**Researcher:** The target is an LLM class flavin-dependent oxidoreductase from Myxococcia, possibly a single domain of it: MVESIQAASRWADGLCGFSFGPSAAEMDLQFEAARRAWDERGRPTPWLGTGFWYAIGPNAREQLDAYLDRYLNFMAPVARENVKQICVATSPRALKDAVQQAKDSGADDVLLVPTTADPDDVHRVTDILG

The starting binder is a nanobody: QVQLVESGGGLVQAGGSLRLSCTASGRIFSGSIWAWFRQAPGKEREFLATVIGFYGLTYYMDSVKGRFTISRDKGKNTVYLQMDSLKPEDTAVYYCTAKDNPFYDPLYWGQGTQVTVSS

This is the structural model for those sequences.
């Protein structure tokens, strides 16, 4: 089956997306498309999730940039640099703001995608978000 | 698993246009990243352009900027490459790629479609 927001509306209780940035504009468009798809089928309002890359800790910016260089290694360097500029969740304040922005767009859940295997980052996130 | 199938290649005269399509079978996440590459005989595979995310942010290499346009169909698992002002040096096999899950890291490749630009 070719899967899309419309296809998922036939069988899923909700949609888990991803936002580069994150970006309120991207999340708003994505969630509105999902709401329309579920509504057109007469189904209840869908569960809406999103996720985004983050980094915190002493070298957050460098950590996120290194992750993106590895993850996007198929891109030319200039394209990777542009992605790095839009991925901004690199401080405790930016992380809190990004989570609140996702909630304000209507997210029921926010998946925080770590850019390191360091378990200390998980503890830092827990402390930041409370 | 995701399979990517390109179509729309063919023979065209210099200065002409072609539109390539790439359709994914299987699951594609809304945050997916799509890209086009090409490979001419005896040369390394060349990254051309990418479109990322649901909002559709795009980037182009200088060799194709202004002539090629990447886009995605938000209602389908399909990405396009509109190629205008084609030159003989654009002759190559064109490959579609995608990363469909930001949490898992396979890069999927299509089988390729031949574009031949005659002088």
């Amino acid at each position: 089956m070719v899967e899309s927001i419309q296809a998922a509306s036939r069988w899923a209780d909700g949609l888990c997306g991803f936002s580069f940035g994150p970006s309120a504009a991207e999340m708003d468009l994505q969630f509105e498309a999902a709401r329309r798809a579920w509504d057109e089928r007469g189904r209840p309002t869908p569960w809406l999730g999103t996720g985004f890359w983050y980094a915190i800790g002493p070298n957050a910016r460098e950590q996120l940039d290194a992750y993106l260089d590895r993850y996007l290694n198929f891109m030319a360097p200039v394209a990777r640099e542009n992605v790095k500029q839009i991925c901004v969740a690199t401080s405790p304040r930016a992380l809190k703001d990004a989570v609140q922005q996702a909630k304000d767009s209507g997210a029921d859940d926010v998946l925080l995608v770590p850019t390191t295997a360091d378990p200390d980052d998980v503890h830092r996130v827990t402390d930041i978000l409370g | 698993q995701v399979q990517l199938v390109e179509s729309g290649g063919g023979l065209v005269q210099a200065g002409g246009s072609l539109r390539l399509s790439c359709t994914a079978s299987g699951r594609i996440f809304s945050g997916s990243i799509w890209a086009w590459f090409r490979q001419a005989p005896g040369k390394e595979r060349e990254f051309l352009a990418t479109v990322i995310g649901f909002y559709g942010l795009t980037y182009y290499m200088d060799s194709v900027k202004g002539r090629f346009t990447i886009s995605r169909d938000k209602g389908k698992n399909t990405v396009y490459l509109q190629m205008d002002s084609l030159k003989p040096e654009d002759t190559a096999v064109y490959y579609c790629t995608a990363k469909d899950n930001p949490f898992y890291d396979p890069l999927y490749w299509g089988q390729g479609t031949q574009v031949t630009v005659s002088s």

Where does it sit?

**Modeller:** Its CDR3 loop and framework cover a hydrophobic surface that includes target Phe18, Tyr71, Phe74 and Met75. CDR2 reaches the helix bearing target Glu26 and Gln30, and CDR1 lies near the target's N-terminus. Numbering is sequential along each chain, with no antibody scheme. All structures and binding outcomes here are computed, not measured.

**Researcher:** What does Phe29Ser + Asn101Val do to the nanobody?

**Modeller:** It gives a better predicted binder, which becomes the current lead. In CDR3, Asn101 only grazes target Tyr71, whereas Val101 nestles among target Phe18, Trp53 and Tyr71. In CDR1, Ser29 makes a backbone hydrogen bond to target Val2, where Phe29 has no lasting contact. A nonpolar valine plausibly suits that aromatic cluster, but either substitution could be responsible.

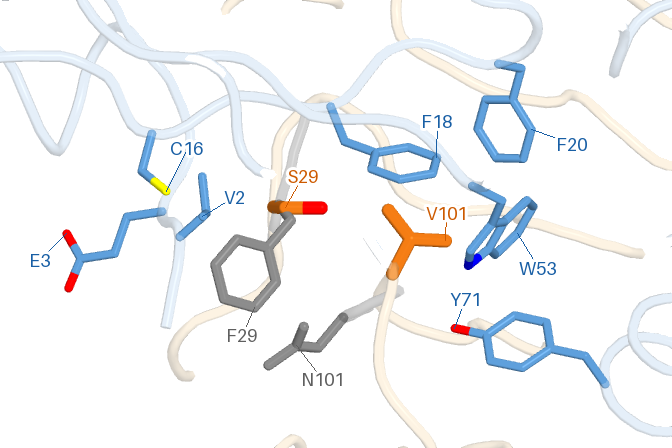
Phe29Ser + Asn101Val near target Val2, Phe18, Trp53 and Tyr71, with old side chains gray, new ones orange and target residues blue. These views use one predicted model apiece and draw its polar contacts as dashes; only those that persist from model to model count as bonds in the text.

**Researcher:** How about Ser29Gly + Thr50Ile?

**Modeller:** That is a poorer predicted binder, so the lead stands. Gly29 lets go of target Val2. In CDR2, Ile50 touches target Met75 as threonine does, but binder Ile52 loses that contact. The two effects cannot be separated.

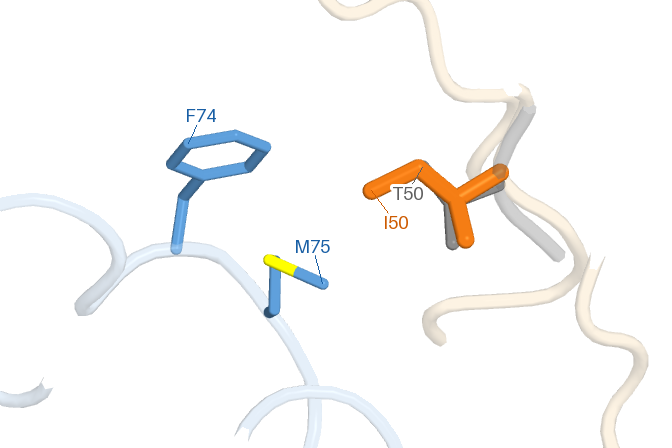
Thr50Ile beside target Phe74 and Met75.

**Researcher:** And Arg27Tyr + Pro102Phe?

**Modeller:** This variant is a poorer predicted binder and is dropped. Tyr27 forfeits arginine's salt bridge to target Glu3. Phe102 reaches additional target residues, including Cys16 and Leu111, but lacks proline's backbone hydrogen bonds to target Trp53 and Tyr67. The extra packing may not repay the lost polar interactions.

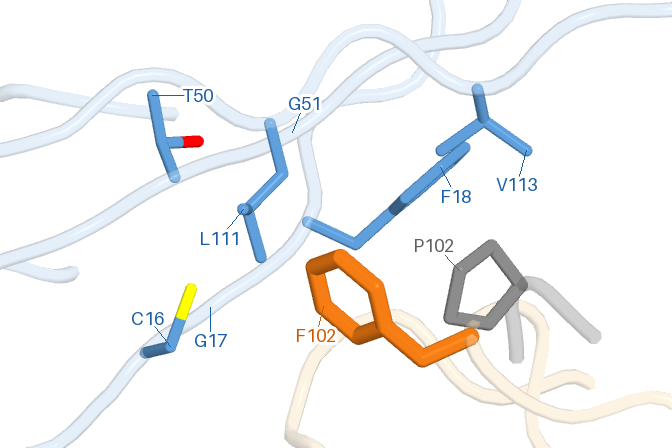
Pro102Phe among target Cys16, Phe18, Leu111 and Val113.

**Researcher:** What comes of Ile33Leu + Lys99Val?

**Modeller:** It is a poorer predicted binder than the lead. Leu33 in CDR1 trades target Phe20 for Met75. Val99 retains lysine's contacts with target Tyr71 and Phe74, yet backbone hydrogen bonds from binder Asp100 to target Tyr71 and binder Pro102 to target Trp53 disappear, suggesting that CDR3 shifts.

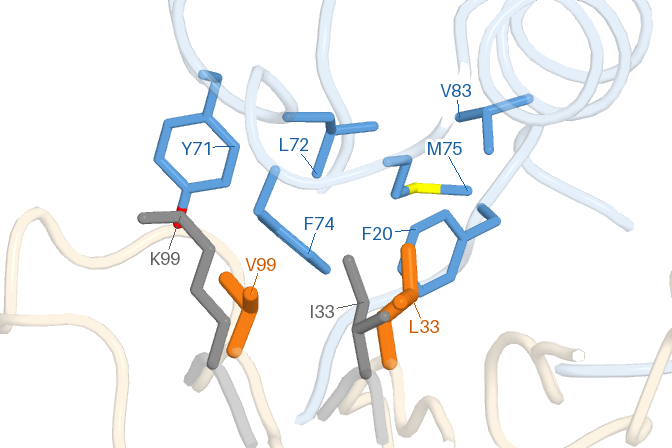
Ile33Leu + Lys99Val with target Phe20, Tyr71, Phe74 and Met75.

**Researcher:** What about Phe103Tyr alone?

**Modeller:** Predicted binding is essentially unchanged, and Phe103 stays. Either residue hydrogen-bonds to target Tyr71 through the backbone, and the added hydroxyl finds no evident partner.

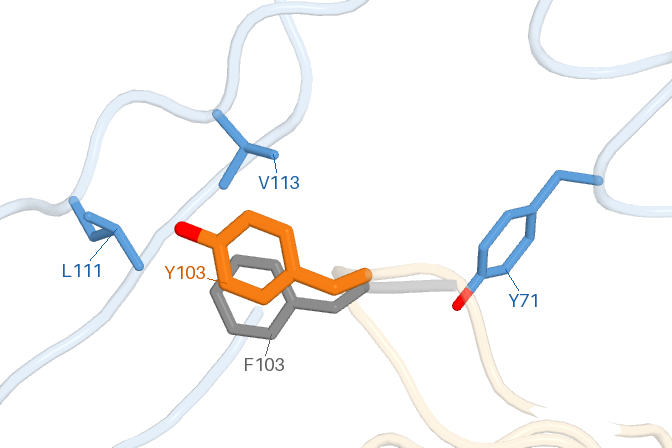
Phe103Tyr near target Tyr71, Leu111 and Val113.

**Researcher:** How does Ile33Ser + Lys99Tyr fare?

**Modeller:** It is a far poorer predicted binder and is discarded. The nanobody sits differently, with position 33 losing target Phe20 and position 99 losing target Tyr71, though both still touch target Phe74. Shrinking one side chain while widening the other may spoil the fit against these rings.

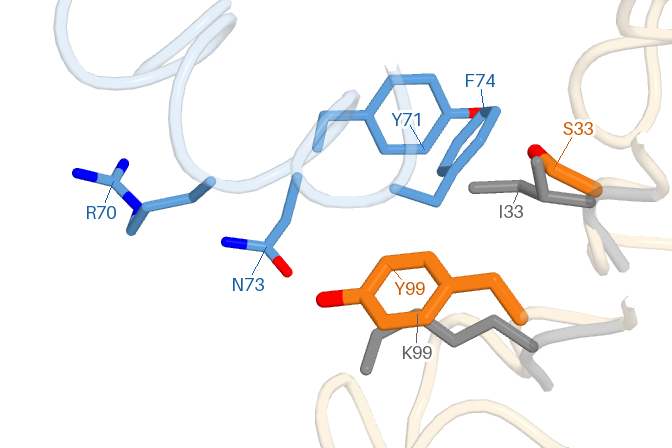
Ile33Ser + Lys99Tyr near target Tyr71 and Phe74, with the old binder overlaid on the new pose.

**Researcher:** And Asp100Arg + Val101Asn?

**Modeller:** The lead holds, as this is a poorer predicted binder. Arg100 loses aspartate's backbone hydrogen bond to target Tyr71. Asn101 makes such a bond but gives up valine's aromatic contacts. That fits a nonpolar preference at 101, although arginine may share the blame.

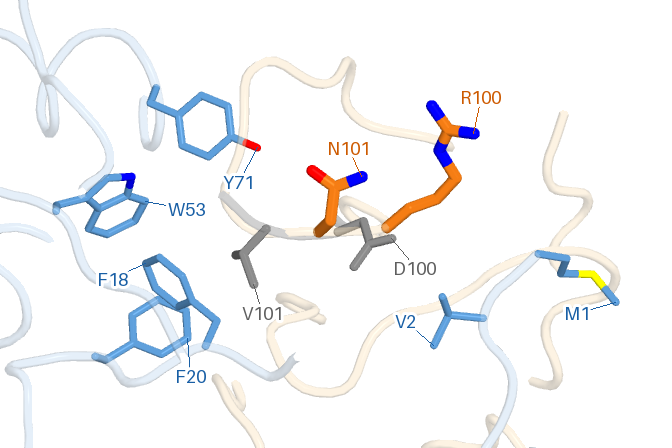
Asp100Arg + Val101Asn with target Phe18, Trp53 and Tyr71.

**Researcher:** What happens with Gly31Met + Ile52Leu?

**Modeller:** The result is a better predicted binder, and both substitutions join the lead. Gly31 hardly reaches the target, whereas Met31 lies against target Gly17 and Phe18. Leu52 keeps target Phe20 but leaves Met75. Added nonpolar burial may outweigh the backbone hydrogen bonds lost to target Val2 and Glu26, though neither substitution is isolated.

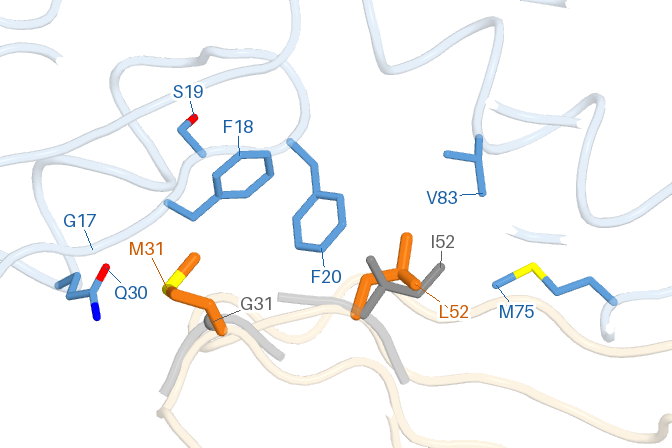
Gly31Met + Ile52Leu beside target Gly17, Phe18, Phe20 and Met75.

**Researcher:** What of Tyr55Gly + Tyr104Pro?

**Modeller:** The prediction is about level with the current lead, which remains. Position 55 in CDR2 gives up target Ala25, Glu26 and Leu29, and position 104 gives up target Tyr67 and Tyr71. New contacts elsewhere, such as binder Ile33 with target Met75, may compensate.

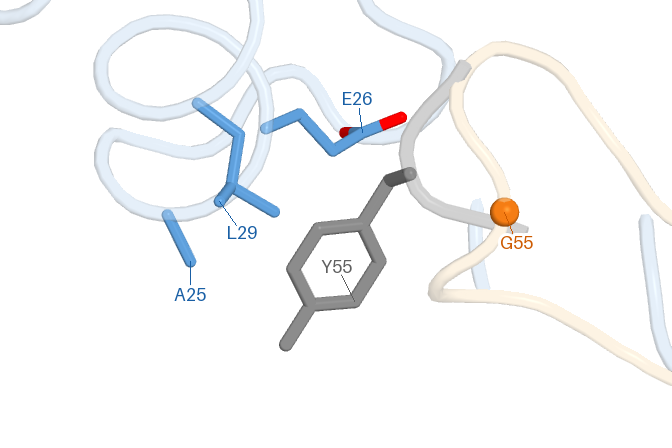
Tyr55Gly facing target Ala25, Glu26 and Leu29.

**Researcher:** And Met31Ser + Tyr55Gly?

**Modeller:** It is a comparable predicted binder and is not adopted. Ser31 still touches target Phe18, and hydrogen-bonds to its backbone and to target Gln30. Gly55 exchanges tyrosine's packing for a backbone hydrogen bond to target Glu26. Polar contacts seem able to stand in for bulk here.

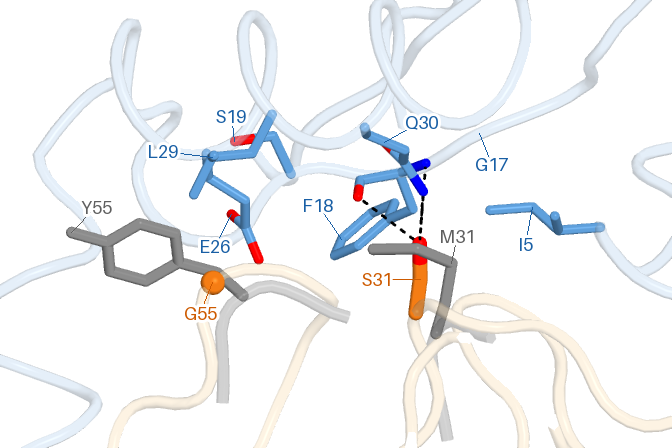
Met31Ser + Tyr55Gly with target Phe18, Glu26 and Gln30.

**Researcher:** What does Leu57Tyr do?

**Modeller:** It makes a better predicted binder and is carried forward. Tyr57 in CDR2 preserves leucine's contact with target Ile86 while also resting against target Glu26 and hydrogen-bonding to it. A ring tipped with a hydroxyl probably suits this partly nonpolar, partly acidic spot. Binder Ser29 also regains its backbone bond to target Val2.

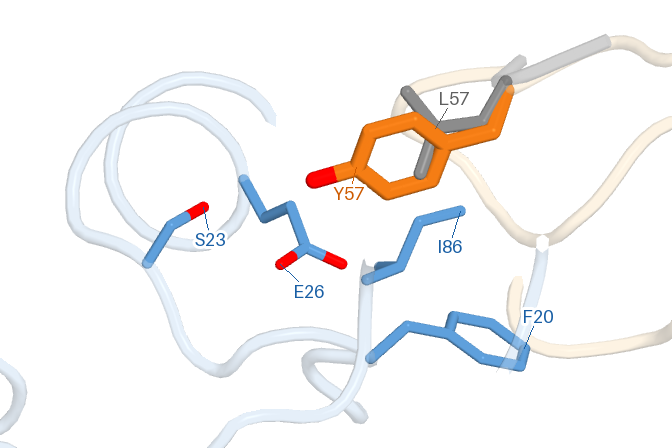
Leu57Tyr among target Phe20, Ser23, Glu26 and Ile86.

**Researcher:** How about Ser30Asn + Tyr55Phe?

**Modeller:** Predicted binding hardly moves, so the lead is retained. Asn30 hydrogen-bonds to the backbone of target Cys16, replacing serine's bond to target Gln30. Phe55 covers target Ala25 and Glu26 as tyrosine does, suggesting that this hydroxyl is dispensable.

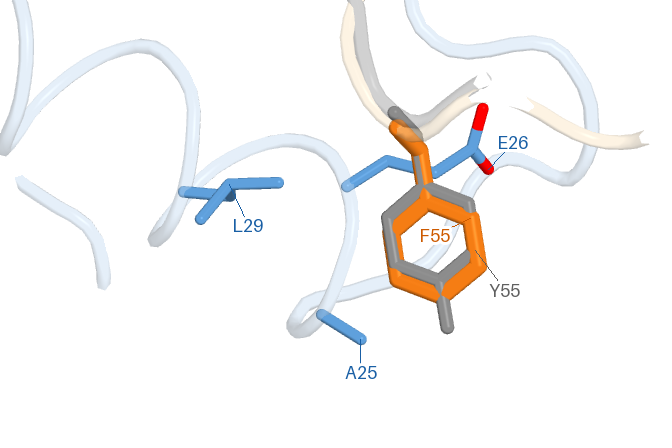
Tyr55Phe beside target Ala25, Glu26 and Leu29.

**Researcher:** And Lys99Asp?

**Modeller:** A far poorer predicted binder results, and Lys99 stays. Aspartate hydrogen-bonds to target Tyr71 but no longer reaches target Phe74, and binder Tyr57 parts from target Glu26. Lysine's long, positively charged side chain probably suits those aromatic rings more than a short acid does.

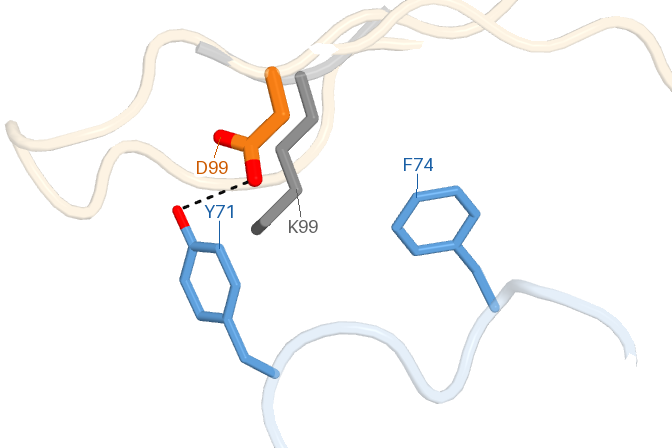
Lys99Asp next to target Tyr71 and Phe74.

**Researcher:** What is the effect of Tyr55Asn?

**Modeller:** It is a poorer predicted binder, so tyrosine remains. Asn55 keeps target Glu26 but loses Ala25. Lost packing is an incomplete explanation, since earlier variants tolerate glycine here. Those carry other substitutions and lack Tyr57, so context may matter.

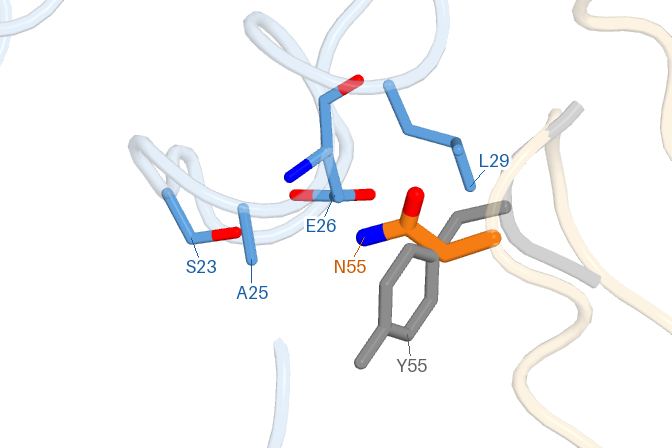
Tyr55Asn near target Ser23, Ala25, Glu26 and Leu29.

**Researcher:** What about Ser29Gly + Phe54Leu?

**Modeller:** This is a similar predicted binder, leaving the lead in place. Gly29 loses target Val2, while Leu54 holds target Leu29 and Gln30 but releases Ile5 and Ala33. The contacts do not explain why these losses cost so little.

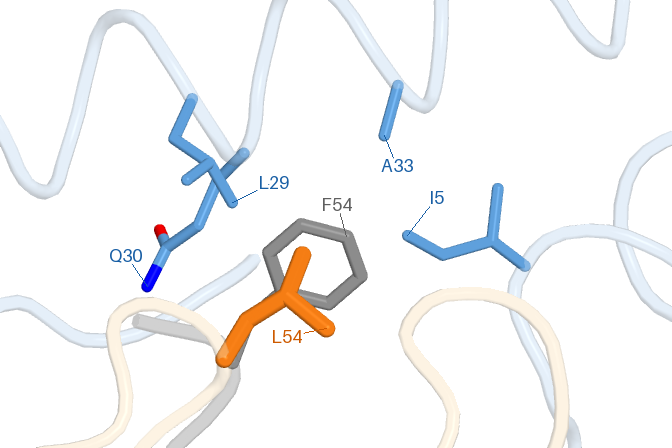
Phe54Leu with target Ile5, Leu29, Gln30 and Ala33.

**Researcher:** And Ser30Ile + Tyr55Gly?

**Modeller:** That pair is a poorer predicted binder and is set aside. Ile30 touches target Leu15 but cannot supply serine's hydrogen bond to target Gln30. Gly55 loses hold of the helix, and binder Tyr57 loses its bond to target Glu26. The missing hydrogen bonds may be the cause, though neither substitution can be singled out.

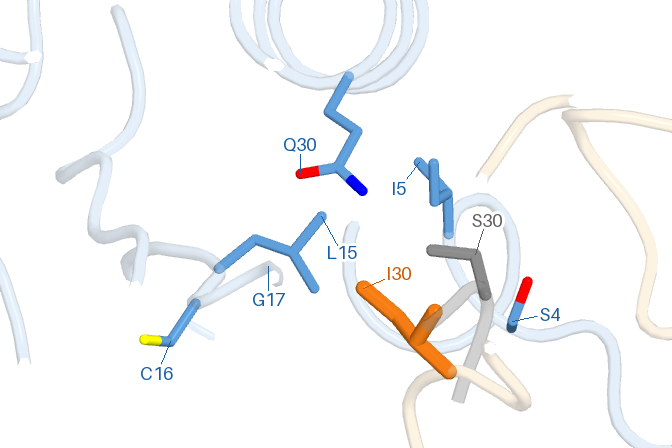
Ser30Ile near target Leu15, Cys16 and Gln30.

**Researcher:** Which design is best overall?

**Modeller:** The one carrying Phe29Ser + Gly31Met + Ile52Leu + Leu57Tyr + Asn101Val. It is a far better predicted binder than the start, with a confidently modelled interface.

Its sequence is: QVQLVESGGGLVQAGGSLRLSCTASGRISSMSIWAWFRQAPGKEREFLATVLGFYGYTYYMDSVKGRFTISRDKGKNTVYLQMDSLKPEDTAVYYCTAKDVPFYDPLYWGQGTQVTVSS

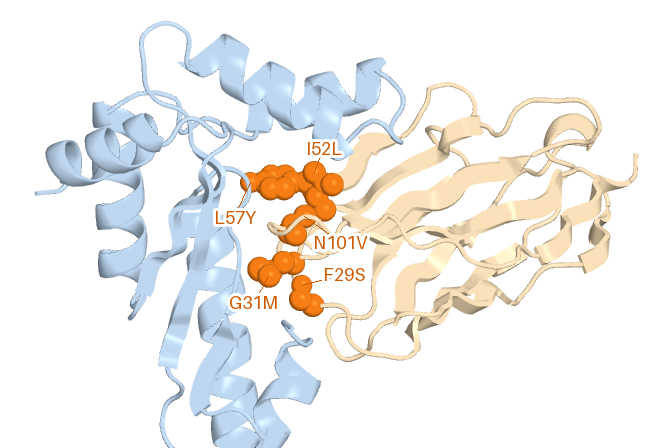
The final complex, with the target pale blue, the binder pale orange and side chains that differ from the start as orange spheres.

**Researcher:** What does this target want from a binder?

**Modeller:** The predictions favor close coverage of its aromatic surface. In CDR3, that means a long lysine at 99 against target Tyr71 and Phe74, a compact nonpolar valine at 101 among target Phe18, Trp53 and Tyr71, and a loop shape that preserves backbone hydrogen bonds to target Tyr71. Binder Ile33 and Leu52 cover target Phe20. Framework Phe37 and Phe47, never varied, cover target Phe74 and Met75.

Around that core, the favored design supplies matched polar partners: Tyr57 for target Glu26, Arg27 for target Glu3 and Ser30 for target Gln30. Of these, only Tyr57 is supported by a single substitution. In paired substitutions, binder position 31 accepts methionine or serine, and 54 accepts phenylalanine or leucine. With Tyr57 present, an aromatic residue looks safest at 55.

The predictions argue most strongly against aspartate at 99 and against Ile33Ser + Lys99Tyr. They also disfavor asparagine at 55 and, less certainly, bulky nonpolar residues at 30 or 102 that add packing at the expense of hydrogen bonds.